User: A tyrosine on one helix of my target, a NifU family protein from Ignavibacteriota, lies against a 79-residue minibinder.

The target sequence is: MLPIHTTIISDEQLFDEVRQTIETEVREYIERDGGKITLKAVENGVVIVELSGACTHCSASDVTLKAGVERILRKKIPSVKSVKLNTA

The starting binder is: SFNYYMRKYAPGMGFQAYVIMHDAEDVIKEAEEKGTPESIKKVEEAIDEAIKENPDLLSEKDKELLRKMKDEVLEDLQN

In silico complex, binder last:
Amino acid sequence: MLPIHTTIISDEQLFDEVRQTIETEVREYIERDGGKITLKAVENGVVIVELSGACTHCSASDVTLKAGVERILRKKIPSVKSVKLNTA
Amino acid sequence: SFNYYMRKYAPGMGFQAYVIMHDAEDVIKEAEEKGTPESIKKVEEAIDEAIKENPDLLSEKDKELLRKMKDEVLEDLQN
Repeated sequence: MLPIHTTIISDEQLFDEVRQTIETEVREYIERDGGKITLKAVENGVVIVELSGACTHCSASDVTLKAGVERILRKKIPSVKSVKLNTA
Repeated sequence: SFNYYMRKYAPGMGFQAYVIMHDAEDVIKEAEEKGTPESIKKVEEAIDEAIKENPDLLSEKDKELLRKMKDEVLEDLQN
């Protein structure tokens, strides 16, 4: 039985955990601000997302939205090391 | 508890305010555990500083909700 908070979770399991967390904890708040988030990949604890930052009442950039997503994911999912924007 | 504040205040918030609530979780939980004037003051300082340092990321509604949440947390910690 694997420890729930450490290191030998597969990329497939981590992808699913990140997807669930985005759907339940993140997406509605980003969309409320007019943004969009798409989970692209999880590789070695690095979460790759596409973000569009459409905050009609503030000047949030994709980098600022990424930073917020990263803070929430790392707090909720210890195996997440960082979040990166999909640049291709 | 912190889950109570999240359920009460987060539904009205934009994303950046929601992130600030998550950042405040550990300091609020520490103050709930310790109950010292120092730990309670850290809660007020953390939330006030987050609002001050993110003026362009927060709507006026966001700021209002964060301040209301702060006031309720501080009141609860002192009772």

How do they meet?

Reply: That tyrosine, the target's Tyr29, touches binder Ala10, Phe15 and Tyr18. The binder's second helix lies across a hydrophobic patch bordered by target Arg71 and Lys75. Every structure and binding effect here is calculated, not measured. Each round mutates the current lead, the best binder so far.

User: What about glutamine 16 to arginine with serine 59 to threonine?

Reply: The pair is predicted to diminish binding. Arginine loses glutamine's faint contacts around target Thr64, and threonine loses serine's contact with target His57. Either could be responsible.

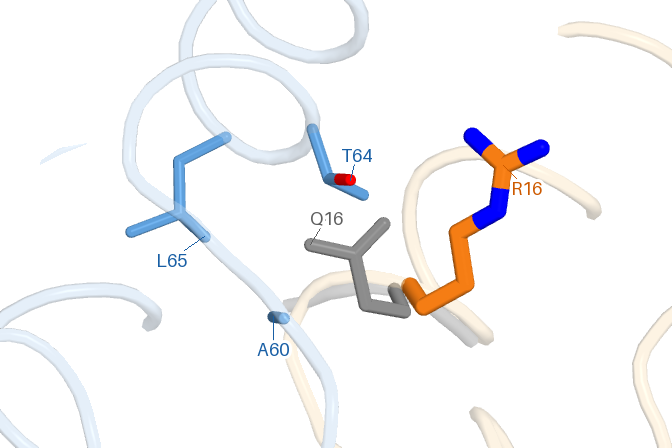
Glutamine 16 (gray) to arginine (orange), with target Ala60, Thr64 and Leu65 (blue). In every panel, a dashed line is a polar contact in that particular model; the text goes by what most predictions agree on, which may be fewer bonds.

User: Aspartate 56 to glycine?

Reply: It is computed to be neutral, so the lead stays. The third-helix aspartate only grazes target Cys58 and Ser59; glycine makes a backbone hydrogen bond to the latter, without evident benefit.

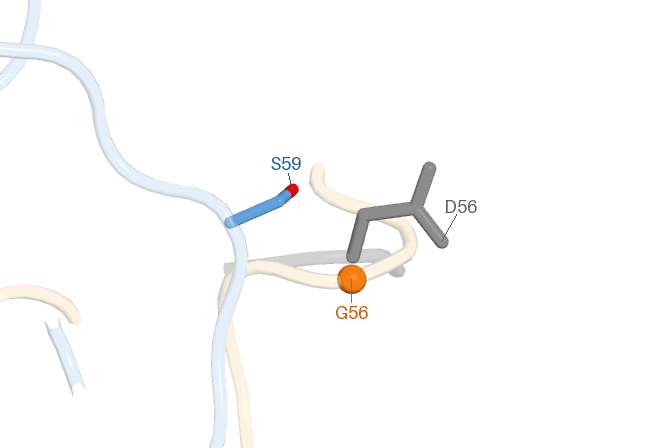
Aspartate 56 to glycine, with target Ser59.

User: Phenylalanine 15 to valine, plus aspartate 23 to glutamine?

Reply: These are expected to hurt badly, and no reliable bound arrangement emerges. Binder Phe15 nestles among target Tyr29, Ile30, Leu65, Gly68, Val69 and Ile72, while binder Asp23 pairs with target Arg71. Valine is probably too small and glutamine lacks the charge, but their effects cannot be separated.

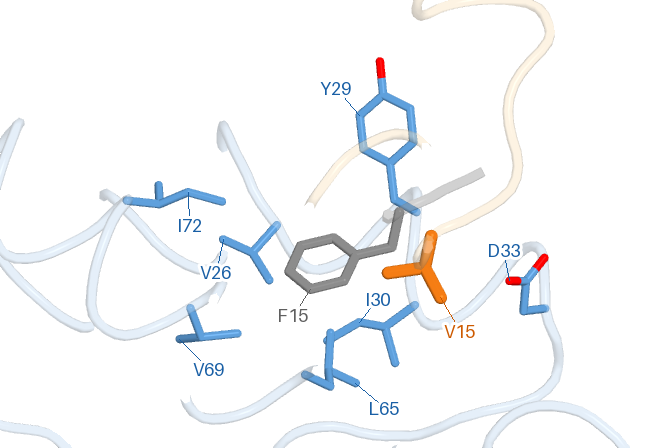
Phenylalanine 15 to valine, amid target Tyr29, Ile30, Val69 and Ile72.

User: Histidine 22 to glutamate and serine 59 to glutamine?

Reply: Together they are predicted to boost binding, and become the current lead. Glutamate keeps histidine's contact with target Ile72 and adds salt bridges to Lys75 and Lys76, plausibly outweighing repulsion from target Glu25. Glutamine, like serine, rests against target His57. Neither is tested alone.

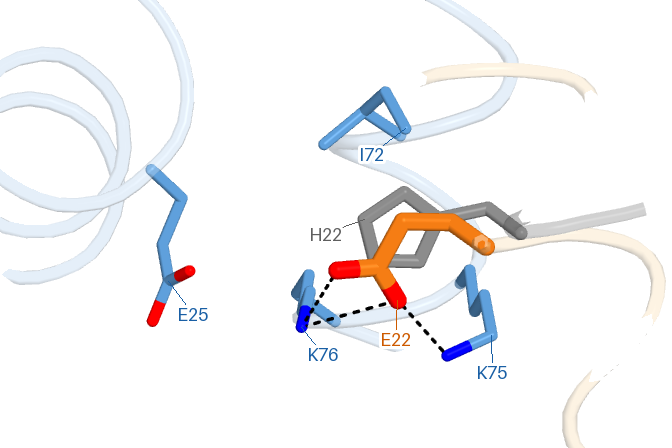
Histidine 22 to glutamate, with target Glu25, Ile72, Lys75 and Lys76.

User: Glutamine 16 to glutamate with tyrosine 18 to phenylalanine?

Reply: That combination is computed to be unfavorable. Phenylalanine preserves the ring's packing but, lacking a hydroxyl, loses the hydrogen bond to target Glu25's backbone. Glutamate only brushes target Thr64, though its new charge may also matter.

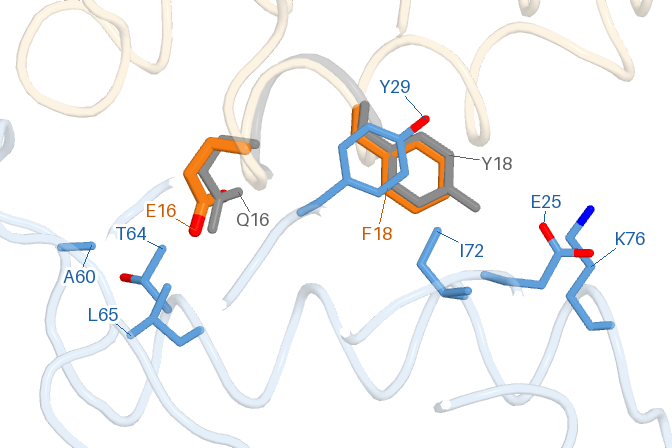
Tyrosine 18 to phenylalanine and glutamine 16 to glutamate, with target Glu25, Tyr29 and Thr64.

User: Aspartate 56 to glutamine?

Reply: Predicted binding is essentially unchanged, and so is the lead. Glutamine makes no lasting target contact, suggesting aspartate's faint ones contribute little.

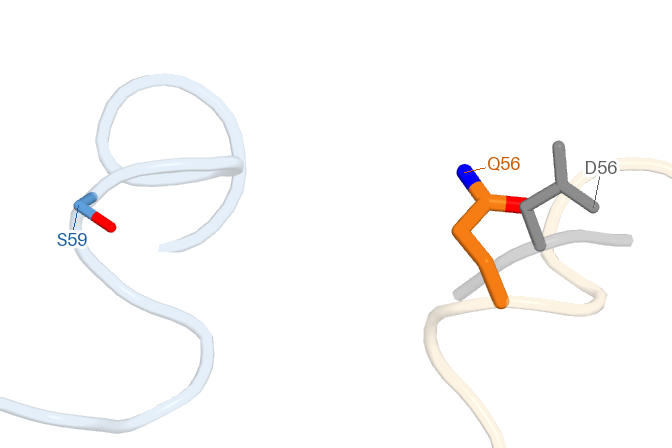
Aspartate 56 to glutamine, with target Ser59.

User: Glutamate 22 to aspartate?

Reply: This is expected to hurt. Aspartate keeps the lysine salt bridges and gains a backbone hydrogen bond with target Lys75, but stops packing against that residue and Ile72. Glutamate's extra carbon apparently matters.

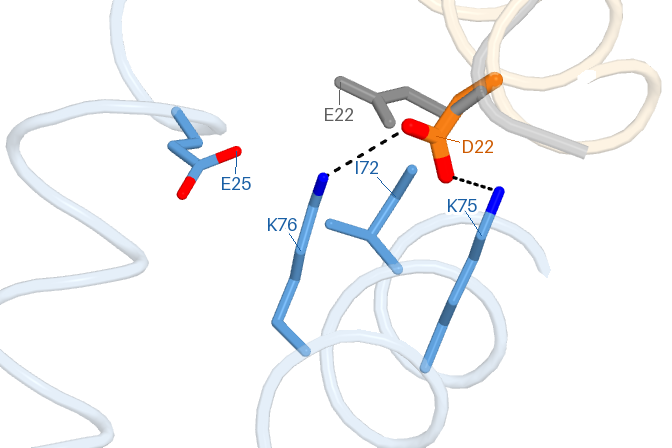
Glutamate 22 to aspartate, with target Ile72, Lys75 and Lys76.

User: Methionine 13 to isoleucine?

Reply: The mutation is computed to be favorable and joins the lead. This loop position keeps its backbone hydrogen bond with target Arg32, and the branched side chain now leans on target Tyr29, probably burying more hydrophobic surface. Binder Gln59 also gains a hydrogen bond to target His57.

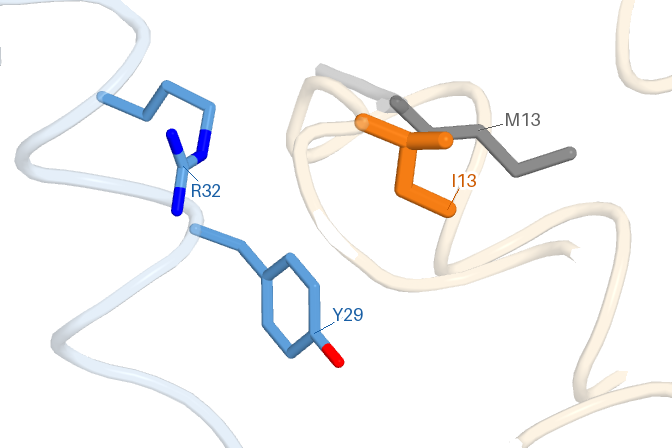
Methionine 13 to isoleucine, with target Tyr29 and Arg32.

User: Glutamate 22 to valine, glutamate 25 to lysine, aspartate 56 to threonine and leucine 58 to proline?

Reply: The set is predicted to diminish binding sharply. Both glutamates' salt bridges vanish, and the new lysine sits near the like-charged target Lys76. Threonine and proline make little or no contact, but binder Leu57 leaves target Ala60 and Thr64, perhaps because proline reshapes the adjoining loop.

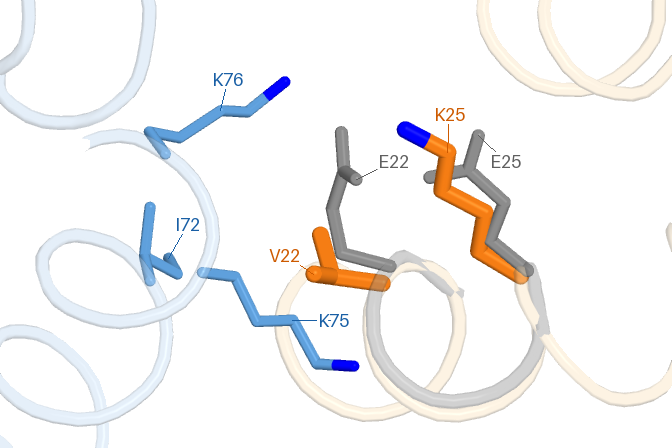
Glutamate 22 to valine and glutamate 25 to lysine, with target Ile72, Lys75 and Lys76.

User: Alanine 10 to aspartate?

Reply: It is computed to be strongly unfavorable. The first-helix alanine lightly touches target Tyr29; aspartate hydrogen-bonds to it and forms a salt bridge with target Arg32, but approaches the negative target Glu28. Repulsion and the cost of stripping water from a charge may outweigh the new bonds.

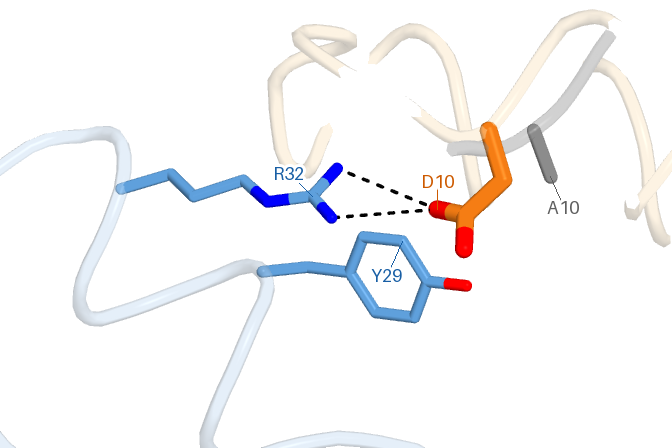
Alanine 10 to aspartate, with target Tyr29 and Arg32.

User: Glutamate 25 to aspartate?

Reply: Shortening this binder residue is expected to hurt. Glutamate lies along target Lys75 and forms a salt bridge with it; aspartate scarcely reaches it, so length seems important here too.

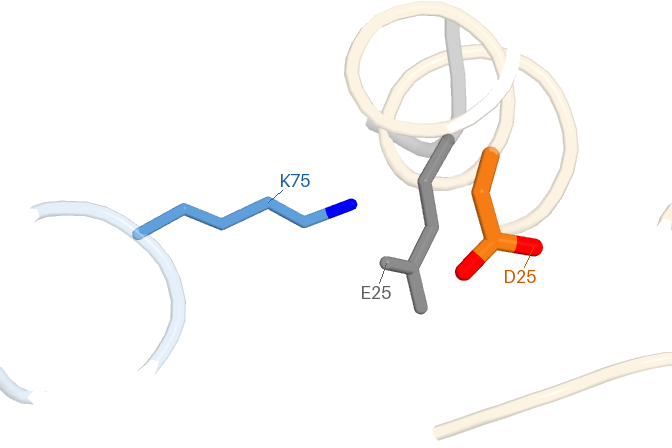
Binder glutamate 25 to aspartate, with target Lys75.

User: And glutamate 22 to aspartate, now alongside isoleucine 13?

Reply: Here it is predicted to diminish binding greatly. Again the salt bridges survive while packing against target Ile72 and Lys75 goes. Binder Gln59's hydrogen bond also disappears, though the contacts do not clearly explain the larger penalty.

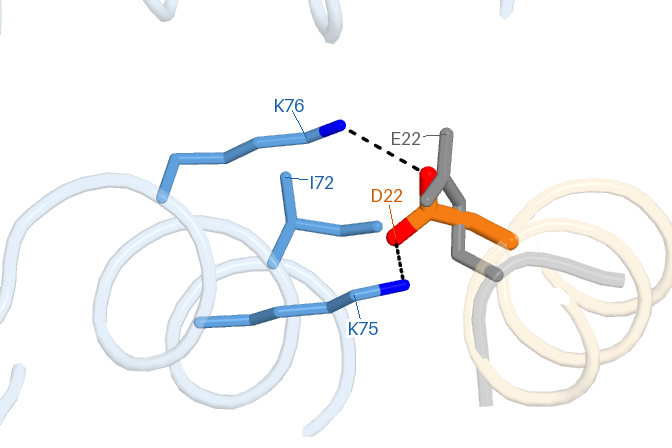
Glutamate 22 to aspartate, beside target Ile72, Lys75 and Lys76.

User: Phenylalanine 15 to isoleucine, glutamine 16 to methionine, glutamate 22 to threonine and glutamate 25 to leucine?

Reply: Collectively they are expected to hurt severely. Isoleucine misses target Val69, which the ring reaches, while methionine settles against target Thr64. Threonine and leucine forfeit the glutamates' salt bridges, and binder Asp23 and Asp26 pairing with target Lys75 apparently cannot compensate. No single mutation can be blamed.

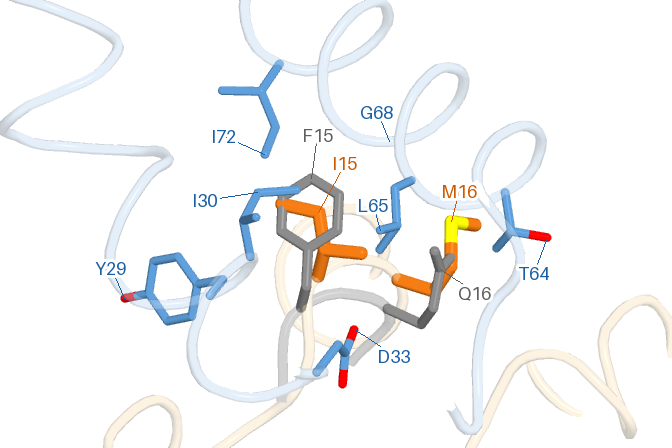
Phenylalanine 15 to isoleucine and glutamine 16 to methionine, with target Tyr29, Ile30, Thr64 and Ile72.

User: Glutamine 16 to methionine, aspartate 56 to tyrosine, lysine 61 to tyrosine and lysine 70 to arginine?

Reply: This group is predicted to boost binding and is carried forward. Methionine fits against target Thr64, which glutamine only skims, possibly adding hydrophobic burial. Binder Tyr56 makes a backbone hydrogen bond with target Ser59, as glycine does without benefit. Fourth-helix positions 61 and 70 have no steady contact before or after. The credit belongs to the group.

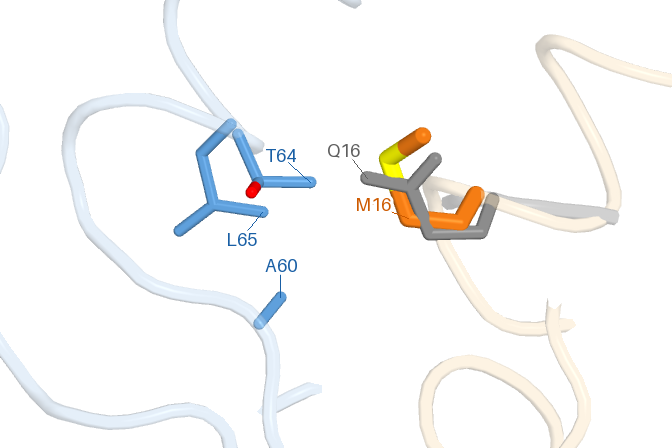
Glutamine 16 to methionine, with target Ala60, Thr64 and Leu65.

User: Tyrosine 18 to tryptophan, aspartate 23 to serine, glutamate 25 to arginine and leucine 57 to glutamine?

Reply: They are computed to be highly unfavorable. Tryptophan adds contact with target Val26 but loses the hydrogen bond to target Glu25's backbone. Serine reduces the salt bridge with target Arg71 to a hydrogen bond, arginine brings positive charge near target Lys76, and glutamine abandons target Ala60 and Thr64. Any of these could contribute.

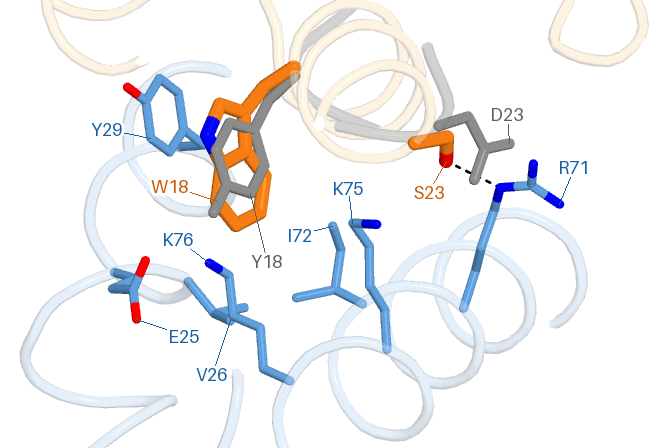
Tyrosine 18 to tryptophan and aspartate 23 to serine, with target Glu25, Val26 and Arg71.

User: Proline 55 to aspartate?

Reply: It is expected to help, and is kept. Neither residue steadily touches the target, and binder Tyr56's backbone hydrogen bond disappears, so contacts do not explain the gain. An effect on the binder's third helix is possible.

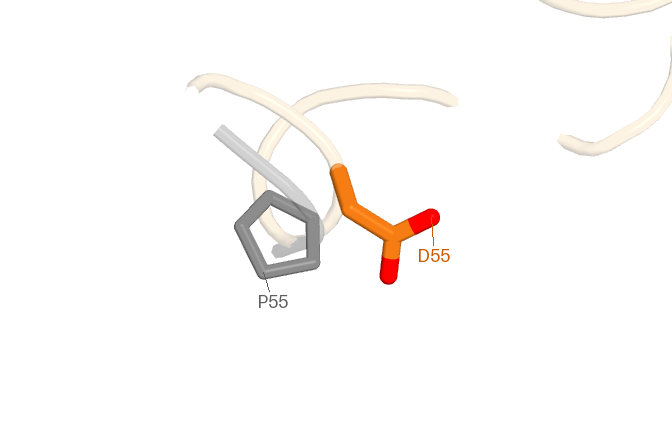
Proline 55 to aspartate, with no target residue close enough to draw.

User: Which design is best overall?

Reply: That last lead, with a confidently modelled interface and far better predicted binding than the start. It carries Ile13, Met16, Glu22, Asp55, Tyr56, Gln59, Tyr61 and Arg70.

Its sequence is: SFNYYMRKYAPGIGFMAYVIMEDAEDVIKEAEEKGTPESIKKVEEAIDEAIKENDYLLQEYDKELLRKMRDEVLEDLQN

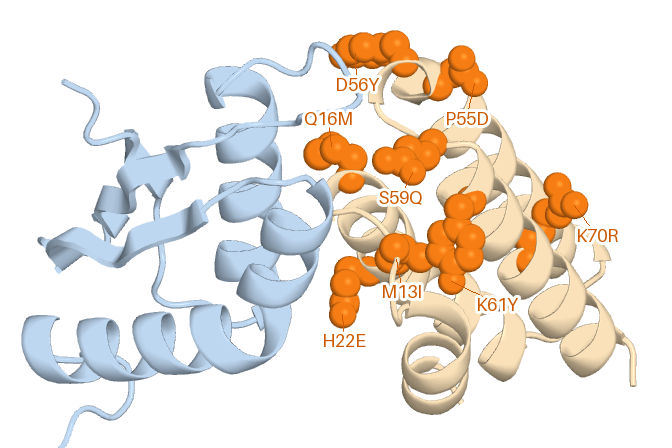
The final complex, with the target pale blue, the binder pale orange and mutated side chains as orange spheres.

User: What does this target want from a binder?

Reply: The predictions favor hydrophobic cover around target Tyr29, Ile30 and Ile72, supplied by binder Ile13, Phe15, Val19 and Tyr18, whose hydroxyl can bond to the target backbone. At the basic rim, they favor long acidic side chains at binder positions 22 and 25, facing target Lys75 and Lys76, plus Asp23 facing target Arg71. Binder Met16 and Leu57 cover target Thr64, and binder Gln59 meets target His57, while position 56 seems tolerant. Evidence for positions 15, 16, 18, 23, 57 and 59 comes only from combined mutations, and Val19 is never varied.

The predictions argue against aspartate at binder position 10, against shortening either glutamate, and, less directly, against shrinking binder Phe15 or placing positive charge near the target's lysines.